Engineer: The target is a type II toxin-antitoxin system RelE/ParE family toxin from Candidatus Woesearchaeota archaeon.
Target sequence (possibly one domain of the protein): MFSLELSSHAIRFLNKADKALAKRIMERIKRLTENPYPSEMVRIENRKEKVYRIRVGDYRVLYTVDLPIIYILDIDKRESIYHK
Starting antibody, VH and VL, each chain numbered sequentially from its first residue: VH: EVQLVQSGAEVKKPGESLKISCKGSGYTNPYYLIGWVRQMPGKGLEWMGIIQLAYGETRYSPSFQGQVTISADKSISTAYLQWSSLKASDTAMYYCARFGKNNPSLEFWGQGTLVTVSS VL: DIVMTQSPDSLAVSLGERATINCKSSQSLYRIVNGKNDLAWYQQKPGQPPKLLIYWASTRASGVPDRFSGSGSGTDFTLTISSLQAEDVAVYYCQQLVSPTITFGQGTKVEIK
All the binding effects we discuss here are computed predictions; none has been measured. First variant: VH G100→K, in CDR-H3. What does the change do?

Analyst: It is predicted to be tolerated, with binding about the same, so the parent stays as it is. In the parent, the backbone of VH G100 hydrogen-bonds with the backbone of the target's M1. With K100 that bond is gone and the lysine only grazes M1. Nearby, VH E57 gives up a salt bridge with the target's K50 and gains a contact with L67. The lost backbone bond seems to cost little here, though the shift at E57 may blur the comparison.

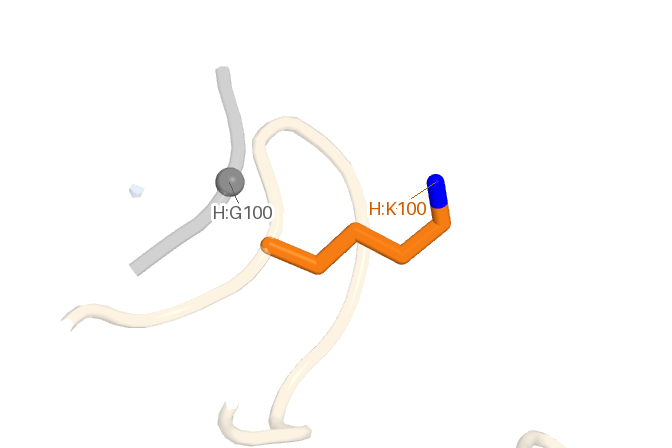
VH G100→K in close-up, with the old side chain in gray and the new one in orange; target residues would be blue, but none is close enough to be drawn. The close-ups each come from a single predicted structure, whose polar contacts are dashed; a bond that most other predictions lack is treated as absent in the text.

Engineer: Staying in CDR-H3, what about VH P104→K?

Analyst: This variant is predicted to bind more weakly, and the parent is kept. P104 rests against the target's S3. For K104 the model settles on no reliable placement, so there are no new contacts to compare. One inference is that a long, charged chain is a poor substitute for a compact, nonpolar proline at this spot.

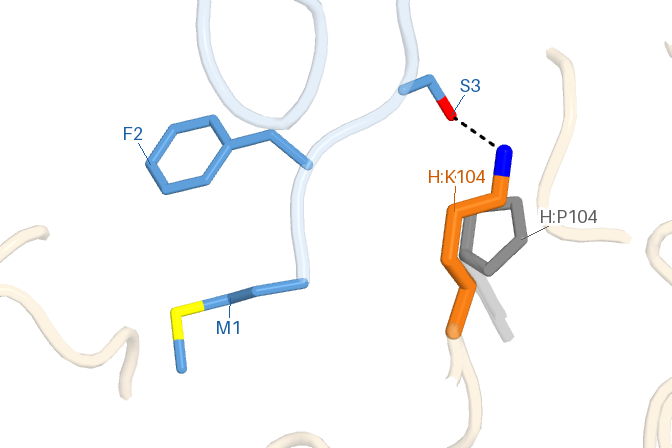
VH P104→K in close-up, with the target's M1, F2 and S3.

Engineer: Now CDR-H2: VH Q52→L, a polar side chain swapped for a nonpolar one of similar length.

Analyst: That is predicted to be advantageous, and the variant becomes the new parent. Q52 touches only the target's L67. L52 reaches L67 along with F2, P36 and Y37. The likely reason is that a nonpolar side chain suits this largely nonpolar group better than an amide does. There are losses too: VH E57 trades its salt bridge with K50 for packing against L67, and VL R31 no longer packs on E5. The net prediction is still a gain.

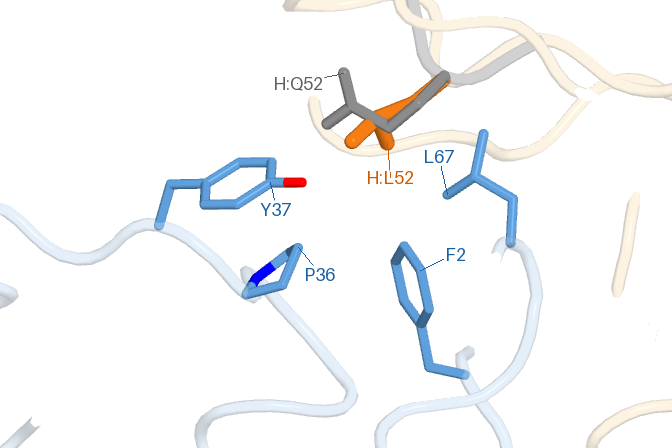
VH Q52→L in close-up, with the target's F2, P36, Y37 and L67.

Engineer: Over to the light chain. In CDR-L3, VL S99→D adds a negative charge. How does it fare?

Analyst: Badly: the change is predicted to be strongly damaging, and the parent with L52 remains. S99 sits at the edge of the interface, just brushing the target's I69. The model finds no dependable position for D99, so the contacts can't show what goes wrong. A charge beside a nonpolar isoleucine is a plausible problem, but that is an inference.

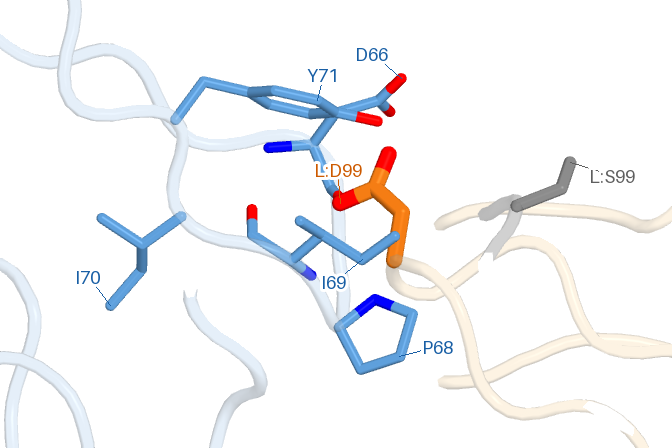
VL S99→D in close-up, the variant laid onto the parent's pose, with the target's D66, P68, I69, I70 and Y71.

Engineer: Then take the charge away and shrink the side chain: VL S99→A.

Analyst: It is still expected to be a weaker binder, though the drop is smaller than with aspartate. The parent is unchanged. A99 brushes I69 just as S99 does. Around it, VL R31 and VL D38 each gain a hydrogen bond to the target's S3, while VL P100 loses its packing on I69. That loss may matter, but the contacts don't clearly explain the result. Of the three residues tried here, serine is the one the predictions favor.

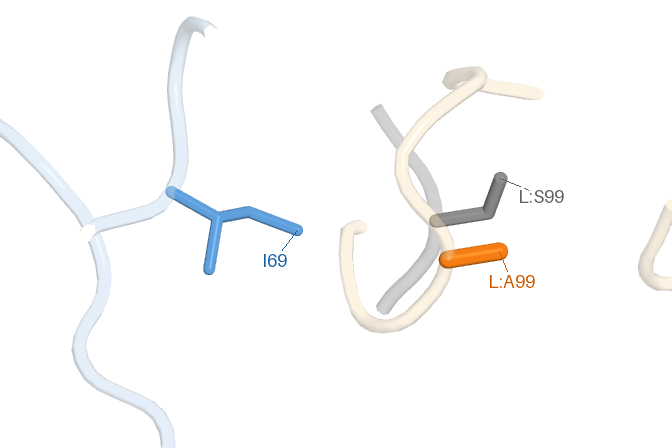
VL S99→A in close-up, with the target's I69.

Engineer: Back to CDR-H2, with a much larger side chain: VH I50→W.

Analyst: This one is predicted to bind far more weakly, so the parent holds. I50 packs on the target's L67 and P68. W50 keeps L67, and its side chain adds a hydrogen bond to that residue's backbone, but it loses P68. VH L33 picks up L67, while VH R59 stops packing on D66. The new hydrogen bond evidently doesn't rescue the variant. Sheer bulk is the likeliest culprit, since tryptophan is much larger than isoleucine.

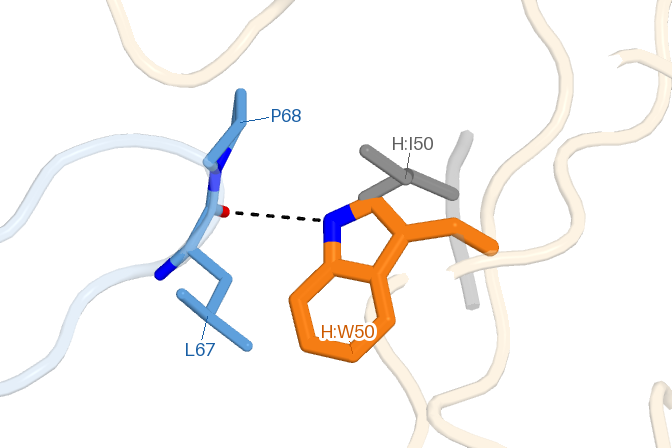
VH I50→W in close-up, with the target's L67 and P68.

Engineer: In CDR-H3 again, VH K101→D reverses a charge.

Analyst: The reversal is predicted to be advantageous, and D101 joins L52 in the parent. The contacts don't say why: both the lysine and the aspartate only skim the target's M1, and no other contact changes. One possibility is longer-range charge. The target has more lysines and arginines than acidic residues, so a negative group may suit it better than a positive one. Treat that as a guess consistent with the result, no more.

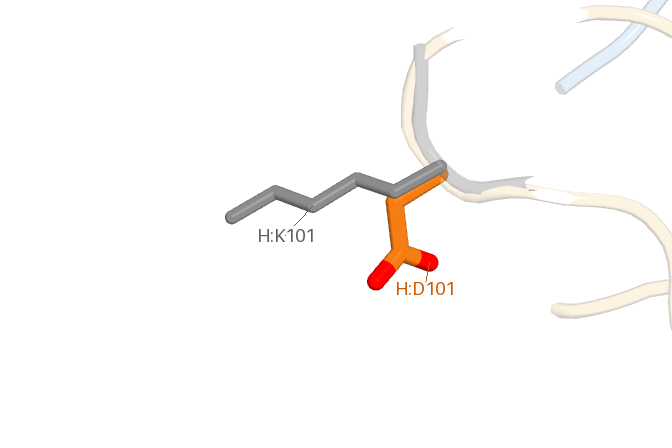
VH K101→D in close-up, where no target residue is close enough to be drawn.

Engineer: Next, VH F99→N, two positions earlier in the same loop.

Analyst: Here the predicted loss is large, and the parent is retained. F99 packs on the target's P68. N99 gives that up, and its side chain hydrogen-bonds to the backbone of M1 instead. VH L33 also gains a contact with L67. Neither gain makes up for the loss in the prediction. The inference is that this position needs a large nonpolar surface more than it needs a polar partner.

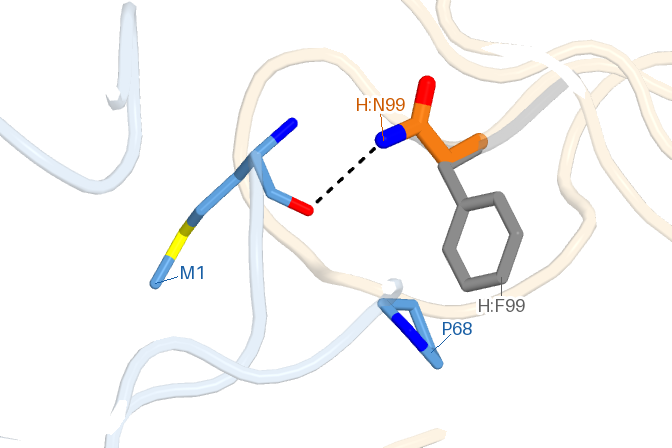
VH F99→N in close-up, with the target's M1 and P68.

Engineer: And VH N102→Y, which puts a big aromatic ring beside D101?

Analyst: No real change: the variant is predicted to bind about as tightly as the parent, which is not replaced. N102 scarcely meets the target's M1, and Y102 does no better. A larger side chain that finds no new partner has little to offer, which fits the flat result.

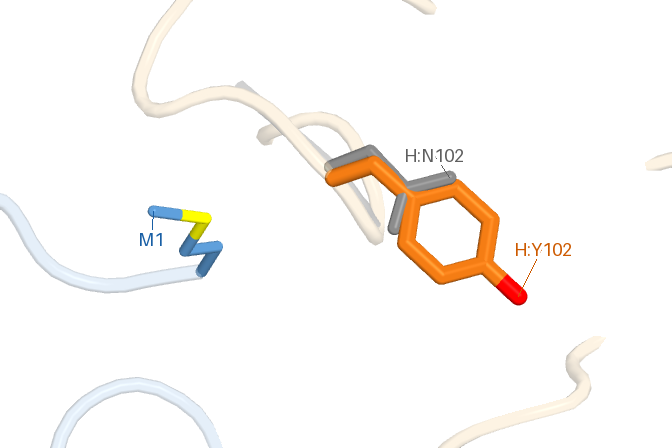
VH N102→Y in close-up, with the target's M1.

Engineer: Let's move to CDR-H1. VH L33→D swaps a nonpolar residue for a charged one.

Analyst: It is predicted to be severely damaging, and the parent stands. L33 packs on the target's F2 and P68, both nonpolar. The model gives D33 no trustworthy position, so its contacts can't be read. The chemistry offers a reasonable inference, though: a negative charge has little to gain next to a phenylalanine and a proline.

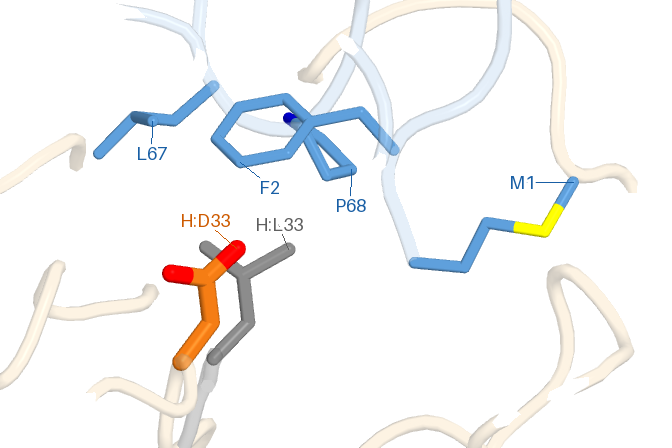
VH L33→D in close-up, the variant laid onto the parent's pose, with the target's M1, F2, L67 and P68.

Engineer: What if the residue stays nonpolar and only its shape changes, as in VH L33→I?

Analyst: That variant is also expected to be a weaker binder, but by less than the aspartate, and the parent carries on. I33 still packs on F2 but loses P68. Isoleucine is as nonpolar as leucine and the same size, so polarity can't be the reason. The difference probably lies in where the branch of the side chain sits.

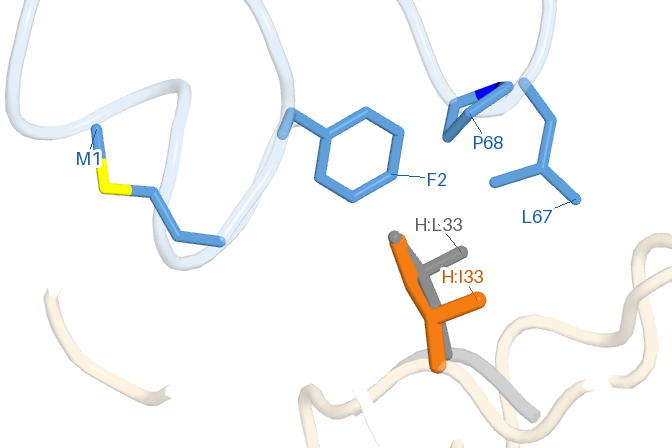
VH L33→I in close-up, with the target's M1, F2, L67 and P68.

Engineer: Then a bigger nonpolar group: VH L33→F.

Analyst: Binding is again predicted to be weaker, so L33 stays in the parent. F33 keeps F2 and loses P68, as I33 does, and this time the neighboring VH I50 lets go of P68 as well. The extra size of the ring may disturb how the two side chains share that patch. All three replacements at this position are predicted to lose ground, the charged one most of all.

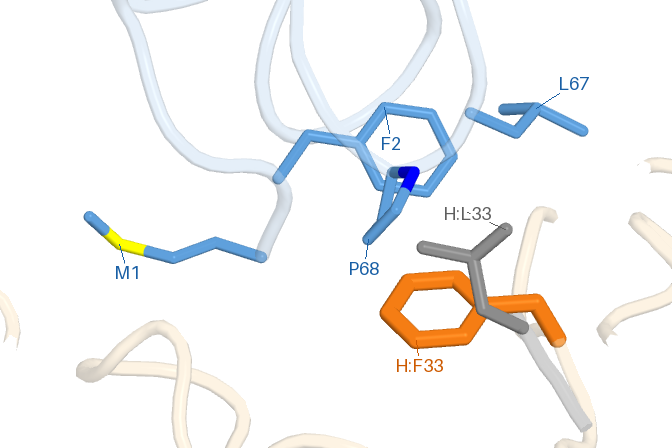
VH L33→F in close-up, with the target's M1, F2, L67 and P68.

Engineer: I50 was hurt by a large replacement. Does trimming it, VH I50→V, do any better?

Analyst: It is predicted to be tolerated, with binding about level, and the parent keeps I50. V50 holds on to L67 but loses P68. W50 loses P68 too, yet it is predicted to be far worse, so that missing contact can't account for the tryptophan result by itself. The pair fits a simple reading: a modest nonpolar side chain is acceptable here and a very bulky one is not.

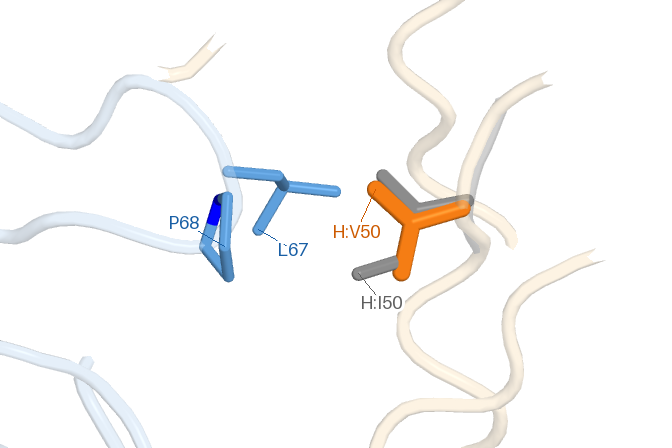
VH I50→V in close-up, with the target's L67 and P68.

Engineer: On the light chain, VL V98→F enlarges a nonpolar residue in CDR-L3.

Analyst: This is predicted to bind more tightly, and F98 enters the parent beside VH L52 and VH D101. The direct contacts are slim before and after. V98 grazes the target's I69 and Y71, while F98 grazes E5 and I69. The larger nonpolar ring may help by covering more surface, but the listed contacts don't establish that.

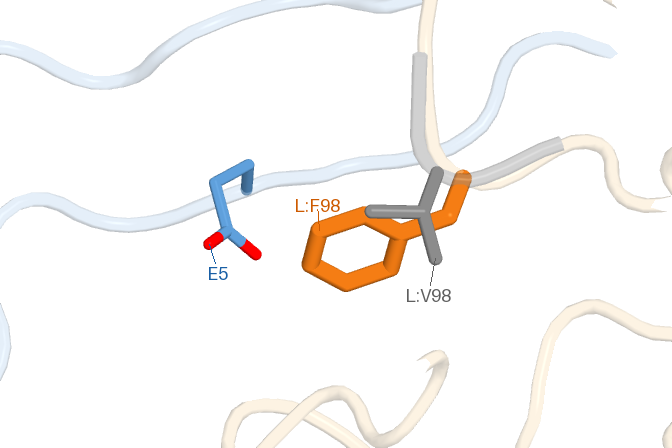
VL V98→F in close-up, with the target's E5.

Engineer: F99 in the heavy chain did not tolerate asparagine. VH F99→Y keeps the ring and adds only a hydroxyl. Is that enough of a compromise?

Analyst: Not according to the model, which predicts weaker binding, though the loss is smaller than with asparagine. The parent keeps F99. Y99 still packs on P68, so the main contact survives. What differs is the polar hydroxyl, which probably sits less comfortably there than a plain ring.

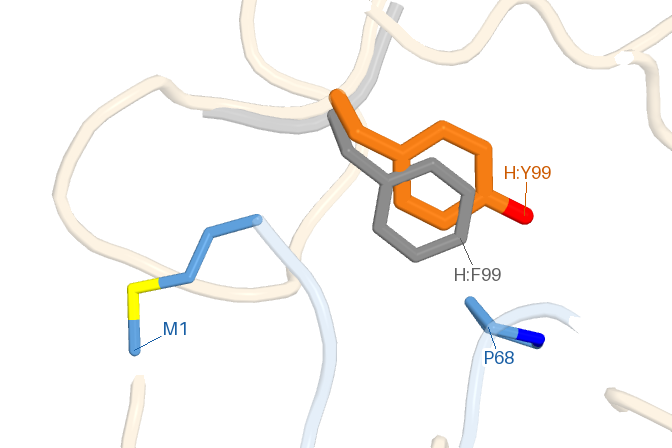
VH F99→Y in close-up, with the target's M1 and P68.

Engineer: In CDR-H2, VH E57→V removes a charge near a region where nonpolar contacts have done well.

Analyst: Even so, it is predicted to be highly damaging, and the parent keeps E57. The glutamate hydrogen-bonds to the target's Y37 and packs on both Y37 and L67. V57 retains only L67. On the other chain, VL W56 loses its packing on M1. Valine's side chain can't form a hydrogen bond, so losing the one to Y37 is a likely part of the cost.

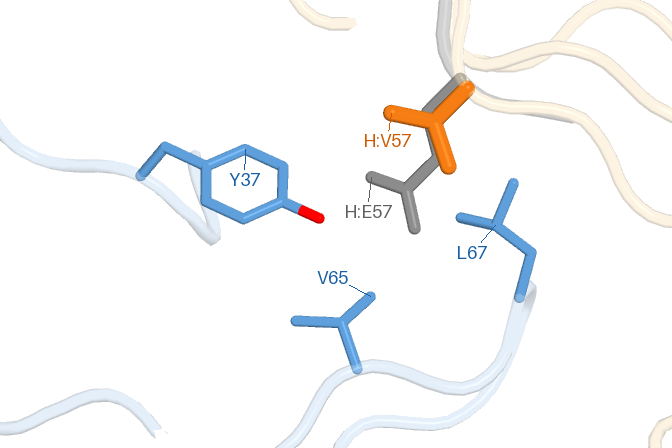
VH E57→V in close-up, with the target's Y37, V65 and L67.

Engineer: Y55 is two residues away. What does VH Y55→R do?

Analyst: It is predicted to be tolerated, at about the parent's strength, so Y55 remains. That is surprising given the contacts. Y55 packs on the target's Y37 and hydrogen-bonds to N35 and, through its side chain, to the backbone of Y37. R55 keeps only the packing. Elsewhere, VH L52 loses P36, VH E57 loses L67 and VL D38 loses a hydrogen bond to S3. The listed contacts don't explain why so many losses cost so little.

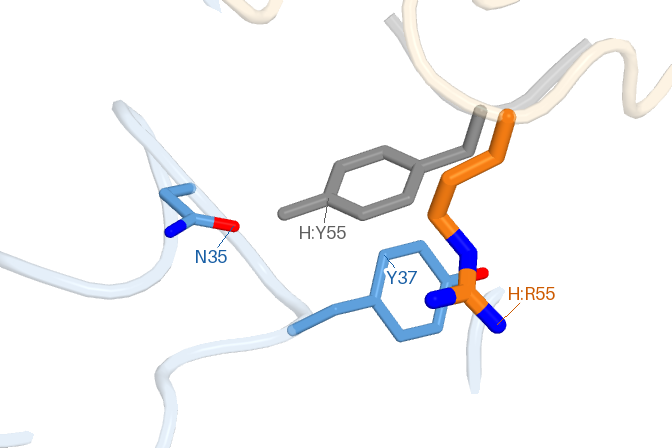
VH Y55→R in close-up, with the target's N35 and Y37.

Engineer: Now VH E57→D, which keeps the charge on a shorter side chain.

Analyst: Binding is predicted to be essentially unchanged, and the parent stays put. D57 keeps both the hydrogen bond to Y37 and the packing on it, losing only L67. Compare V57, which does the opposite: it keeps L67, loses Y37 and is predicted to be far worse. Together they suggest that an acidic group facing Y37 matters more here than the contact with L67.

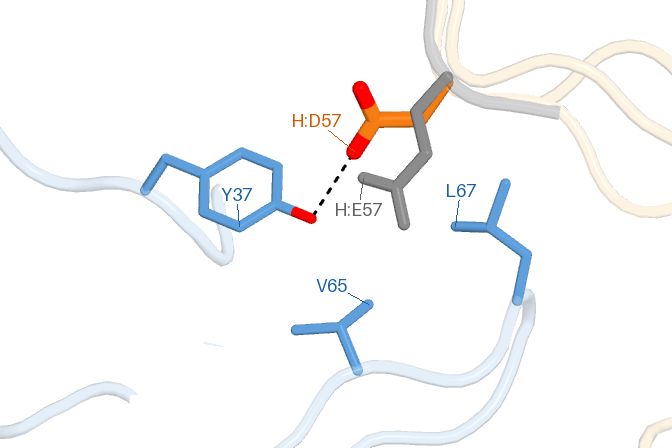
VH E57→D in close-up, with the target's Y37, V65 and L67.

Engineer: Where does that leave the best design?

Analyst: It is the last parent: the starting antibody with VH Q52→L, VH K101→D and VL V98→F. It is predicted to bind far more tightly than the start, and its modelled interface is a confident one.
Best design, VH and VL: VH: EVQLVQSGAEVKKPGESLKISCKGSGYTNPYYLIGWVRQMPGKGLEWMGIILLAYGETRYSPSFQGQVTISADKSISTAYLQWSSLKASDTAMYYCARFGDNNPSLEFWGQGTLVTVSS VL: DIVMTQSPDSLAVSLGERATINCKSSQSLYRIVNGKNDLAWYQQKPGQPPKLLIYWASTRASGVPDRFSGSGSGTDFTLTISSLQAEDVAVYYCQQLFSPTITFGQGTKVEIK

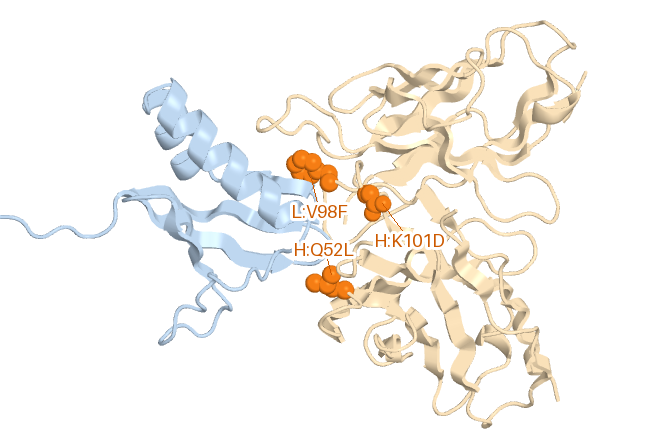
The whole final complex, with the target in pale blue, the binder in pale orange, and the side chains that differ from the start shown as orange spheres.

Engineer: So what does this target want from a binder?

Analyst: Above all, the predictions favor nonpolar side chains of the right size against the target's F2, P36, Y37, L67 and P68. VH 52 should be nonpolar, and leucine is predicted to beat glutamine. VH 33 wants leucine specifically: isoleucine and phenylalanine are predicted to be weaker, and aspartate much weaker. Contact with P68 isn't the whole story there, because L33 touches only F2 in the final model. VH 50 accepts isoleucine or valine, but tryptophan should be avoided. VH 99 favors an unadorned phenylalanine ring over tyrosine, and over asparagine most of all.

Engineer: And where does polarity belong?

Analyst: At VH 57, where the predictions favor an acidic residue, glutamate or aspartate, that can hydrogen-bond to Y37. Valine is to be avoided. Aspartate is also favored over lysine at VH 101, for reasons the contacts leave open. In VL, position 99 should stay serine, avoiding aspartate in particular, and phenylalanine is preferred to valine at 98. Proline is favored over lysine at VH 104. There is more freedom at VH 55, 100 and 102, where the single replacement tried at each is predicted to make little difference.

Engineer: What about contacts that no variant tests?

Analyst: The final model also shows salt bridges from VH R59 to the target's D66 and from VL R31 to E5, with VL V33, W56, P100 and I102 packing on nonpolar target residues nearby. Keeping them is sensible, but their individual worth remains untested even in prediction. For a new design, the predictions favor a snug nonpolar core, an acidic group facing Y37, and no bulky or charged residues forced into that core.